The target was the type 1 fimbria pilin from Scandinavium.

Target sequence: MMFKNIAYTTLTAALFAAGAAHAGAITIEGGTVDFTGEVVDPACTAVASTPTVTLDPVSSTLLASAGQPAGQQKDFSITLQNCNTTVLKNVGITFNGTGDDTLPNALKNTASAGAATHVALQLYGPDDQILALGSDSSIVAVQDGADTAIPFKVDYIATDAAATAGSVAATATFNINYS

Starting minibinder sequence: QKYNFNLIKEIRPHPFIYDPEKETNEEIEERHEAYVEEARERGELTDEEAEEHRRVFREFMEKRKAEQ

Modelled complex:
């Protein structure tokens, strides 16, 4: 029954129905599929909506030295839902976005009129270490049968000179890594 | 074995920077409101996001004034 139906589709469809993948990436919500003939389910199947992360205002005097963070880290979390630990037990995040021209590990300020200059936003992972854009965060344990909250922080950081007062805006997307 | 899932979900930090040496409290407040309203009109903030930004800013300014 199933193999006959797969034969009606292209040869590619039968390959996608095979079991768990062992060599890299498995995709359920917008990721990738490893073509090893196996499919591995993610530990969590939904992502809670994340509200806008609103930082406290910062004095430009805390951003007067190139490369220094303001020291006003704001906590936020990515919360995963419908979690099961039968196969995959750990989770981390990779954030992607436009890096600052001079400090590419940090999110670039893309604000328009009245924009602050010489400032970016630095992310920090669950281990409280700098989390560069494009780098995997430290992992946290998946919570079986419950929501899994992955904690992060974000702060202002001066880039190549003293920051100026003004508006800041940035956006990041993310990948979910299970292990 | 590590498995990666590429997901298009966003975080949007909404920070604000002021210059305590060049701006009075009234100037900071005026500039913040102008920023939030302009961002809302341009679709960069929803009405709910704009209110959250105002709430965080008001709490910050209350603390700042109490310390002055």
């Amino acid at each position: 029954m199933m193999f006959k139906n797969i034969a009606y589709t292209t040869l590619t469809a039968a390959l996608f129905a095979a079991g768990a993948a062992h060599a890299g990436a498995i995709t359920i919500e917008g990721g990738t599929v490893d073509f090893t003939g196996e499919v591995v389910d993610p530990a969590c199947t939904a992502v809670a909506s994340t509200p806008t992360v609103t930082l406290d205002p910062v004095s430009s005097t805390l951003l007067a030295s190139a490369g220094q963070p303001a020291g006003q880290q704001k906590d936020f979390s990515i919360t995963l839902q419908n979690c099961n630990t039968t196969v995959l037990k750990n989770v981390g995040i990779t954030f992607n976005g436009t890096g600052d021209d001079t400090l590419p590990n940090a999110l670039k300020n893309t604000a328009s009129a009245g924009a602050a200059t010489h400032v970016a936003l630095q992310l920090y992972g669950p281990d409280d270490q700098i989390l560069a854009l494009g780098s995997d965060s430290s992992i946290v344990a998946v919570q079986d049968g419950a929501d899994t909250a992955i904690p992060f922080k974000v702060d202002y950081i001066a880039t190549d000179a003293a920051a100026t007062a003004g508006s800041v805006a940035a956006t990041a997307t993310f990948n979910i890594n299970y292990s | 074995q590590k498995y990666n899932f590429n997901l298009i979900k966003e975080i949007r930090p909404h920070p604000f920077i002021y210059d305590p040496e060049k701006e009075t409290n009234e100037e900071i407040e005026e500039r913040h409101e102008a920023y939030v309203e302009e961002a809302r009109e341009r679709g960069e903030l929803t009405d709910e996001e704009a209110e959250e930004h105002r709430r965080v800013f008001r709490e910050f300014m209350e603390k700042r004034k109490a310390e002055q």

All structures and effects on binding described here were computational predictions, not measurements.

In round 1, the binder received Pro13Leu + Thr46Leu and ranked higher than the starting design. Pro13, in the binder's second strand, had rested against target Leu121 and Ala170. Leucine kept both, reached target Val53 and Val154, and formed a backbone hydrogen bond with Ala170. Position 46, in a loop, had no lasting target contact as either residue. The gain probably came from Leu13, which offered a larger hydrophobic side chain and the backbone NH that proline lacks, although it was not tested alone. Both changes were carried forward.

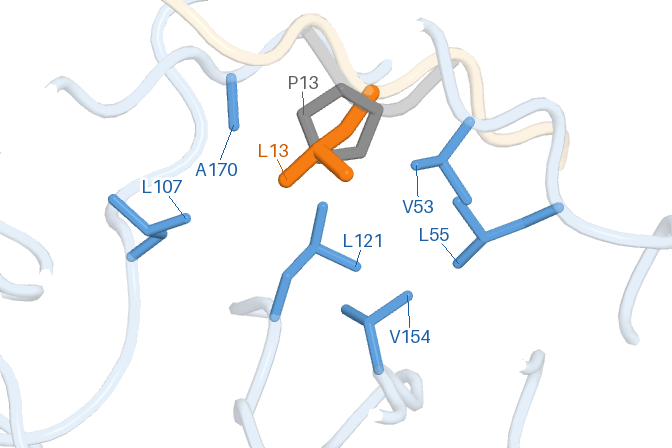
Pro13Leu among target Val53, Leu121, Val154 and Ala170, with the old side chain gray, the new one orange and target residues blue. The close-ups each come from a single predicted structure, whose polar contacts are dashed; only those that persist from model to model count as bonds in the text.

Round 2, Lys2Arg + Glu10Leu + Phe57Met, was disfavored by the calculation and discarded. Near the binder's N-terminus, Arg2 preserved the salt bridge to target Asp136 and added a hydrogen bond to target Asn177. Strand residue 10 only grazed the target before and after, while Met57 in the second helix leaned more fully on target Pro57. These contacts did not explain the decline.

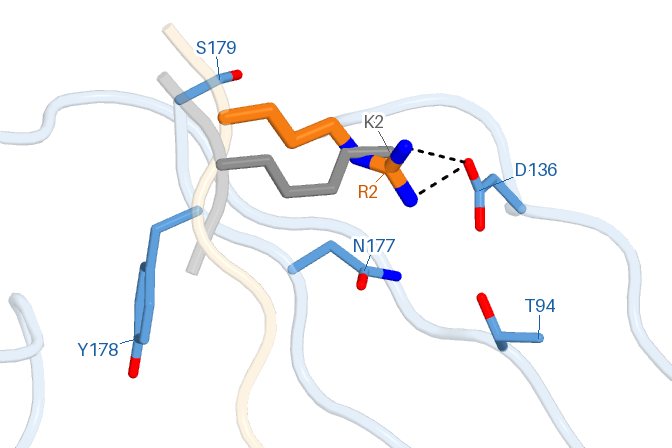
Lys2Arg beside target Asp136 and Asn177.

Round 3 introduced His14Ile + Pro15Gly + Tyr35Phe, and the result was expected to be a stronger binder. In the second strand, Ile14 retained the backbone bonds to target Val53 and Leu55 and added contact with target Thr52. Gly15 gave up proline's packing against target Leu55, Leu121, Tyr156 and Val168 but gained a backbone bond to Val168. Phe35, in the first helix, met target Ser167 as tyrosine had. More regular strand pairing was a plausible cause, since isoleucine suits a strand and glycine restored a backbone NH. The three changes, never separated, entered the running best together.

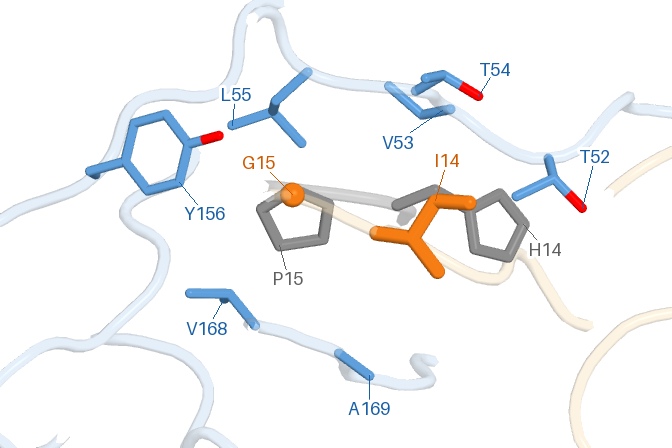
His14Ile + Pro15Gly with target Thr52, Val53, Leu55, Tyr156 and Val168.

In round 4, Leu7Phe + Phe16Tyr + Pro20Lys ranked about level with the running best and was not kept. Binder strand residue 7 moved from target Ile176 to Ile28 and Glu29, and Tyr16 picked up target Gly166 and Ser167. In the following loop, Lys20 held target Ser59 but lost Thr61. Gains and losses may have offset each other.

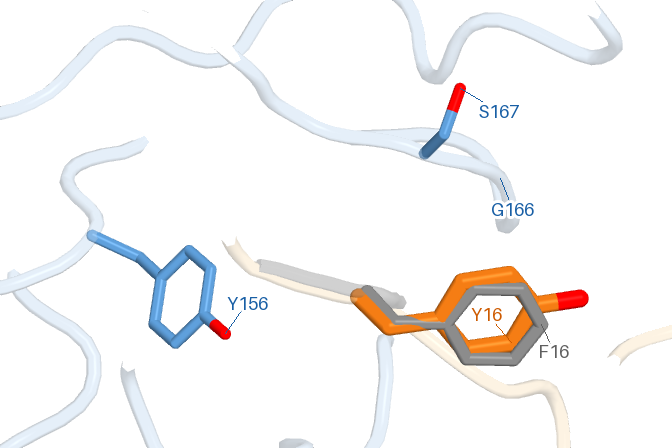
Phe16Tyr near target Tyr156, Gly166 and Ser167.

Round 5, Lys9Asn, left the ranking essentially unchanged and was set aside. Both residues lay against target Phe174 and paired with its backbone, suggesting that this strand position did not depend on lysine's charge or length.

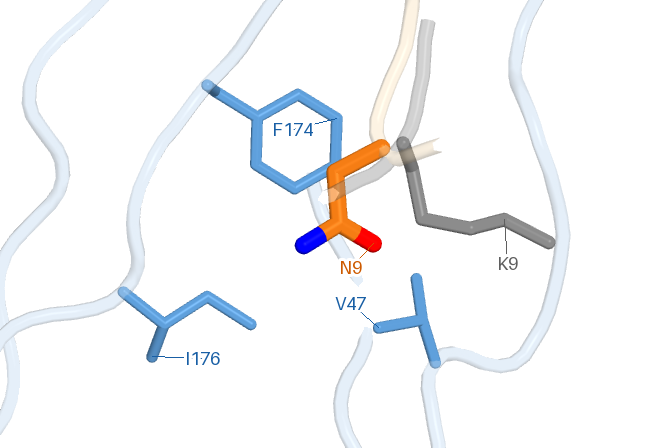
Lys9Asn with target Val47, Phe174 and Ile176.

Phe16Leu + His53Leu, in round 6, was neither favored nor disfavored, and the running best stood. Leu16 maintained the hydrogen bonds from its backbone to target Val58 and Tyr156 and added contact with target Pro57. In the second helix, Leu53 sat against target Thr54 as histidine had. Position 16 appeared to act mainly through its backbone.

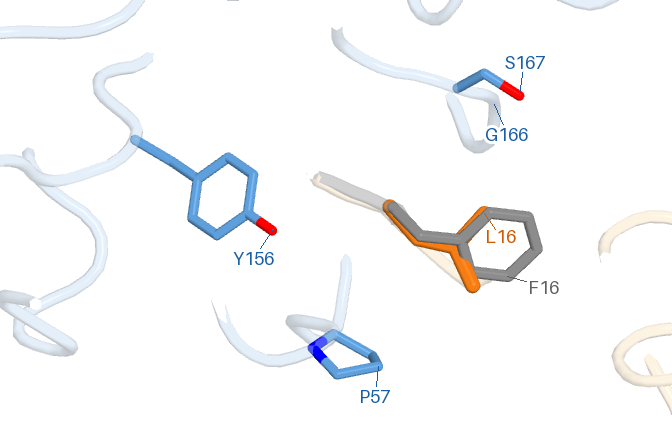
Phe16Leu beside target Pro57, Tyr156, Gly166 and Ser167.

Round 7 tested Asn6Pro, which ranked about the same and was not adopted. This loop position between the binder's strands had no persistent target contact before or after, which may be why proline was tolerated.

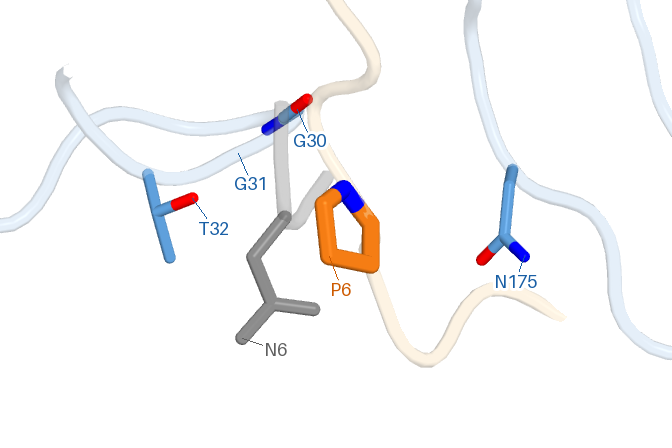
Asn6Pro near target Gly30, Gly31, Thr32 and Asn175.

In round 8, Arg31Met was expected to bind about as well as the running best and was not retained. Arginine, in the first helix, had only brushed target Ala165 and Gly166, and methionine made no lasting contact. The charge there seemed to contribute little.

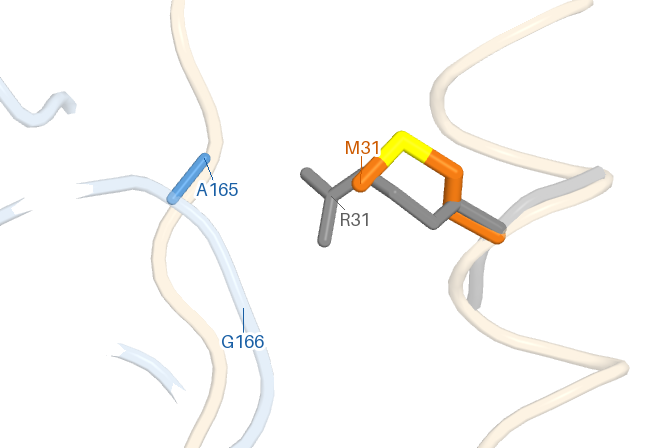
Arg31Met with target Ala165 and Gly166.

Round 9 combined Leu13Arg + Ile14Val + Phe16Ile, and the design was expected to be a much weaker binder. All three strand positions kept their backbone hydrogen bonds, and Val14 added target Ala169. Arg13 touched target Phe76 and Leu121 as well as leucine's partners, Val53 and Val154. Burying a charge among these hydrophobic residues was the likeliest cost despite the added contacts, though the other two changes could not be excluded. None was kept.

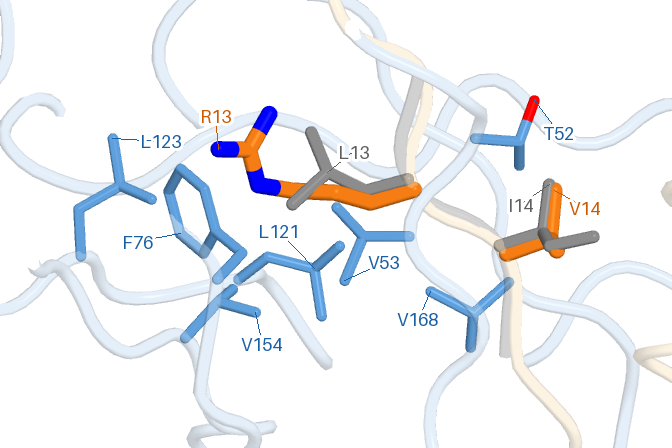
Leu13Arg + Ile14Val among target Thr52, Val53, Phe76, Leu121 and Val154.

In round 10, Arg12Met + Arg31Pro ranked far lower and was dropped. Met12 kept the strand's backbone bond to target Val53 and added one to Pro51, while binder Ile11 lost target Phe95. Pro31 made no lasting target contact, but neither had the tolerated Met31. Proline may instead have disrupted the first helix, although the loss of Arg12 could also have mattered.

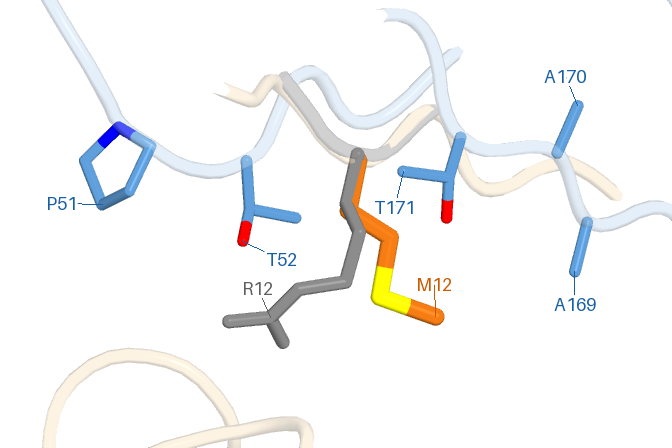
Arg12Met near target Pro51, Thr52 and Thr171.

Round 11, Tyr3His, made no appreciable difference to the ranking and was not carried forward. Tyr3, in the first strand, had contacted target Val40 and Leu88 and paired with the backbone of target Tyr178. Histidine held none of these steadily, so this end of the binder may have counted for little in the calculation.

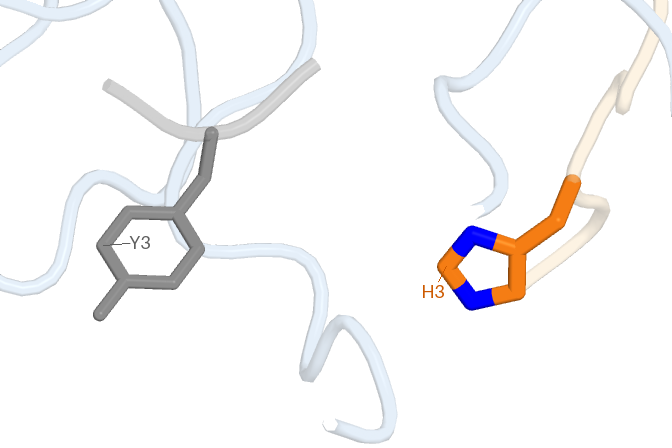
Tyr3His, with the old binder laid onto the new pose and no target residue close enough to draw.

Phe60Ile, in round 12, was favored by the calculation and joined the running best. Both side chains in the second helix rested on target Pro57. New hydrogen bonds appeared elsewhere: binder Asn4 to target Asn177, the backbone of binder Glu44 to target Thr52, and binder His53 to the backbone of target Leu55. The smaller hydrophobic residue may have let the helix settle more closely against the target.

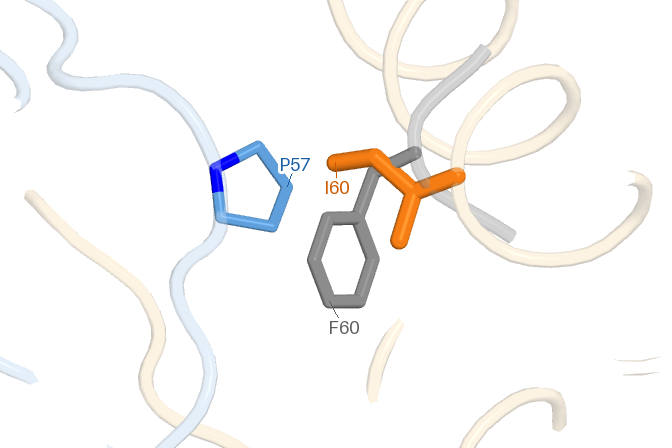
Phe60Ile beside target Pro57, with the old binder laid onto the new pose.

Round 13 tested Tyr18Val, which was strongly disfavored and rejected. In the loop after the second strand, valine preserved the backbone bonds to target Val58 and Ser60 but lost tyrosine's packing against target Val58 and Ser59. Binder Pro20 also lost its hold on target Ser59 and Thr61. The large aromatic ring probably both covered this surface and positioned the loop.

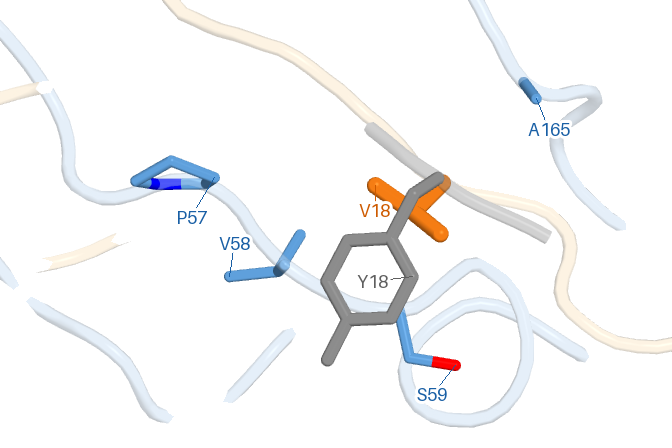
Tyr18Val with target Pro57, Val58, Ser59 and Ala165.

In round 14, Tyr18Val + His53Asn was expected to give a weaker binder and was not kept. Val18 again lacked the ring's packing. The shorter Asn53 only skimmed target Thr54, losing histidine's contact with target Pro57 and its hydrogen bond to target Leu55. The contacts did not explain why the decline was smaller than with Tyr18Val alone.

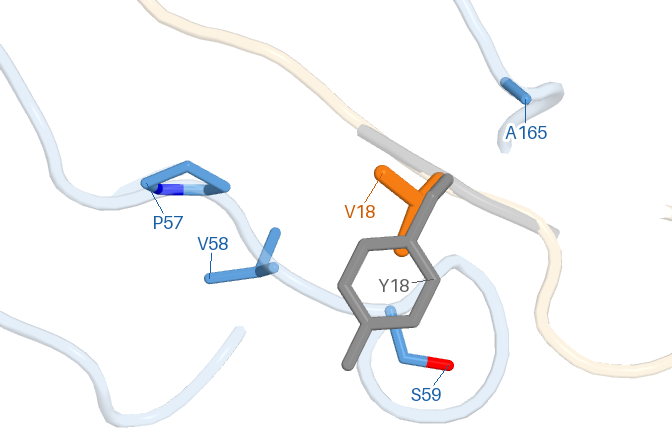
Tyr18Val near target Pro57, Val58 and Ser59.

Round 15, Tyr18Val + Glu67Gln, ranked far lower and was discarded. Position 67, near the end of the second helix, had no stable target contact in either form. Val18 lost the same packing as before, and the hydrogen bonds from binder Glu44 and His53 to the target disappeared. Given round 13, removal of the tyrosine was the probable cause.

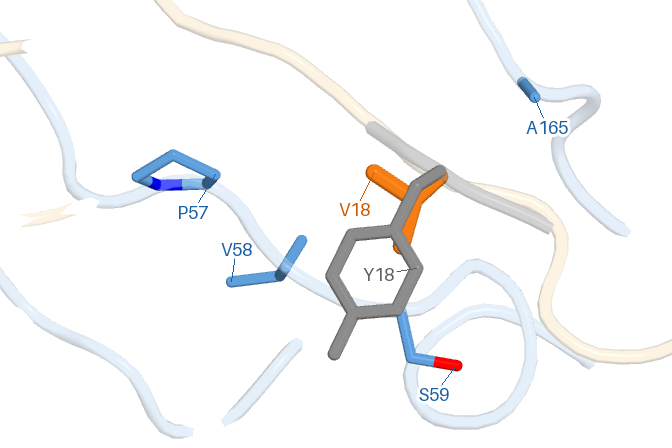
Tyr18Val beside target Val58, Ser59 and Ala165.

The best design overall came from round 12 and carried Pro13Leu + His14Ile + Pro15Gly + Tyr35Phe + Thr46Leu + Phe60Ile. It ranked far higher than the starting design, and its interface was predicted with confidence.

Final sequence: QKYNFNLIKEIRLIGFIYDPEKETNEEIEERHEAFVEEARERGELLDEEAEEHRRVFREIMEKRKAEQ

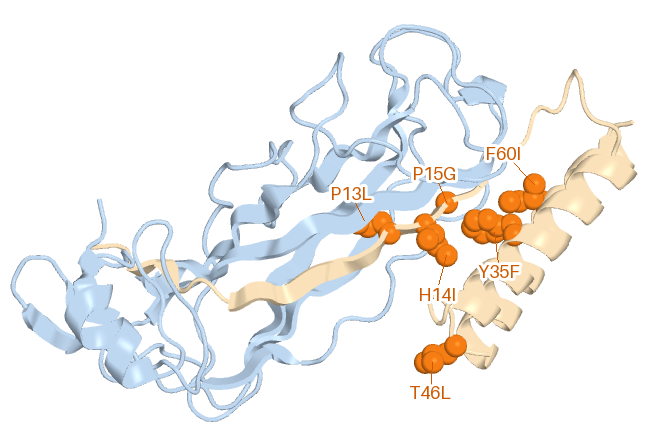
The whole final complex, with the target pale blue, the binder pale orange and side chains that differ from the start as orange spheres.

For this target, the predictions favored a binder strand, residues 9 to 17, that paired its backbone with target Val53 to Val58 on one side and Gly166 to Phe174 on the other. Hydrophobic side chains appeared to anchor it: Ile11 against target Phe76, Phe95 and Phe174, Leu13 against target Val53, Leu121 and Val154, and Ile17 against target Leu63, Val119 and Tyr156. The favored combinations replaced both strand prolines, giving Leu13 and Gly15, and placed isoleucine between them. Beyond the strand, the calculation preferred aromatic tyrosine to valine at binder position 18, and compact isoleucine to phenylalanine at position 60.

Binder positions 3, 6, 9 and 31 each tolerated a single change without benefit. The clearest thing to avoid was shrinking Tyr18 to valine. A charge at position 13 and a proline within the first helix also looked unfavorable, though each was seen only alongside other changes.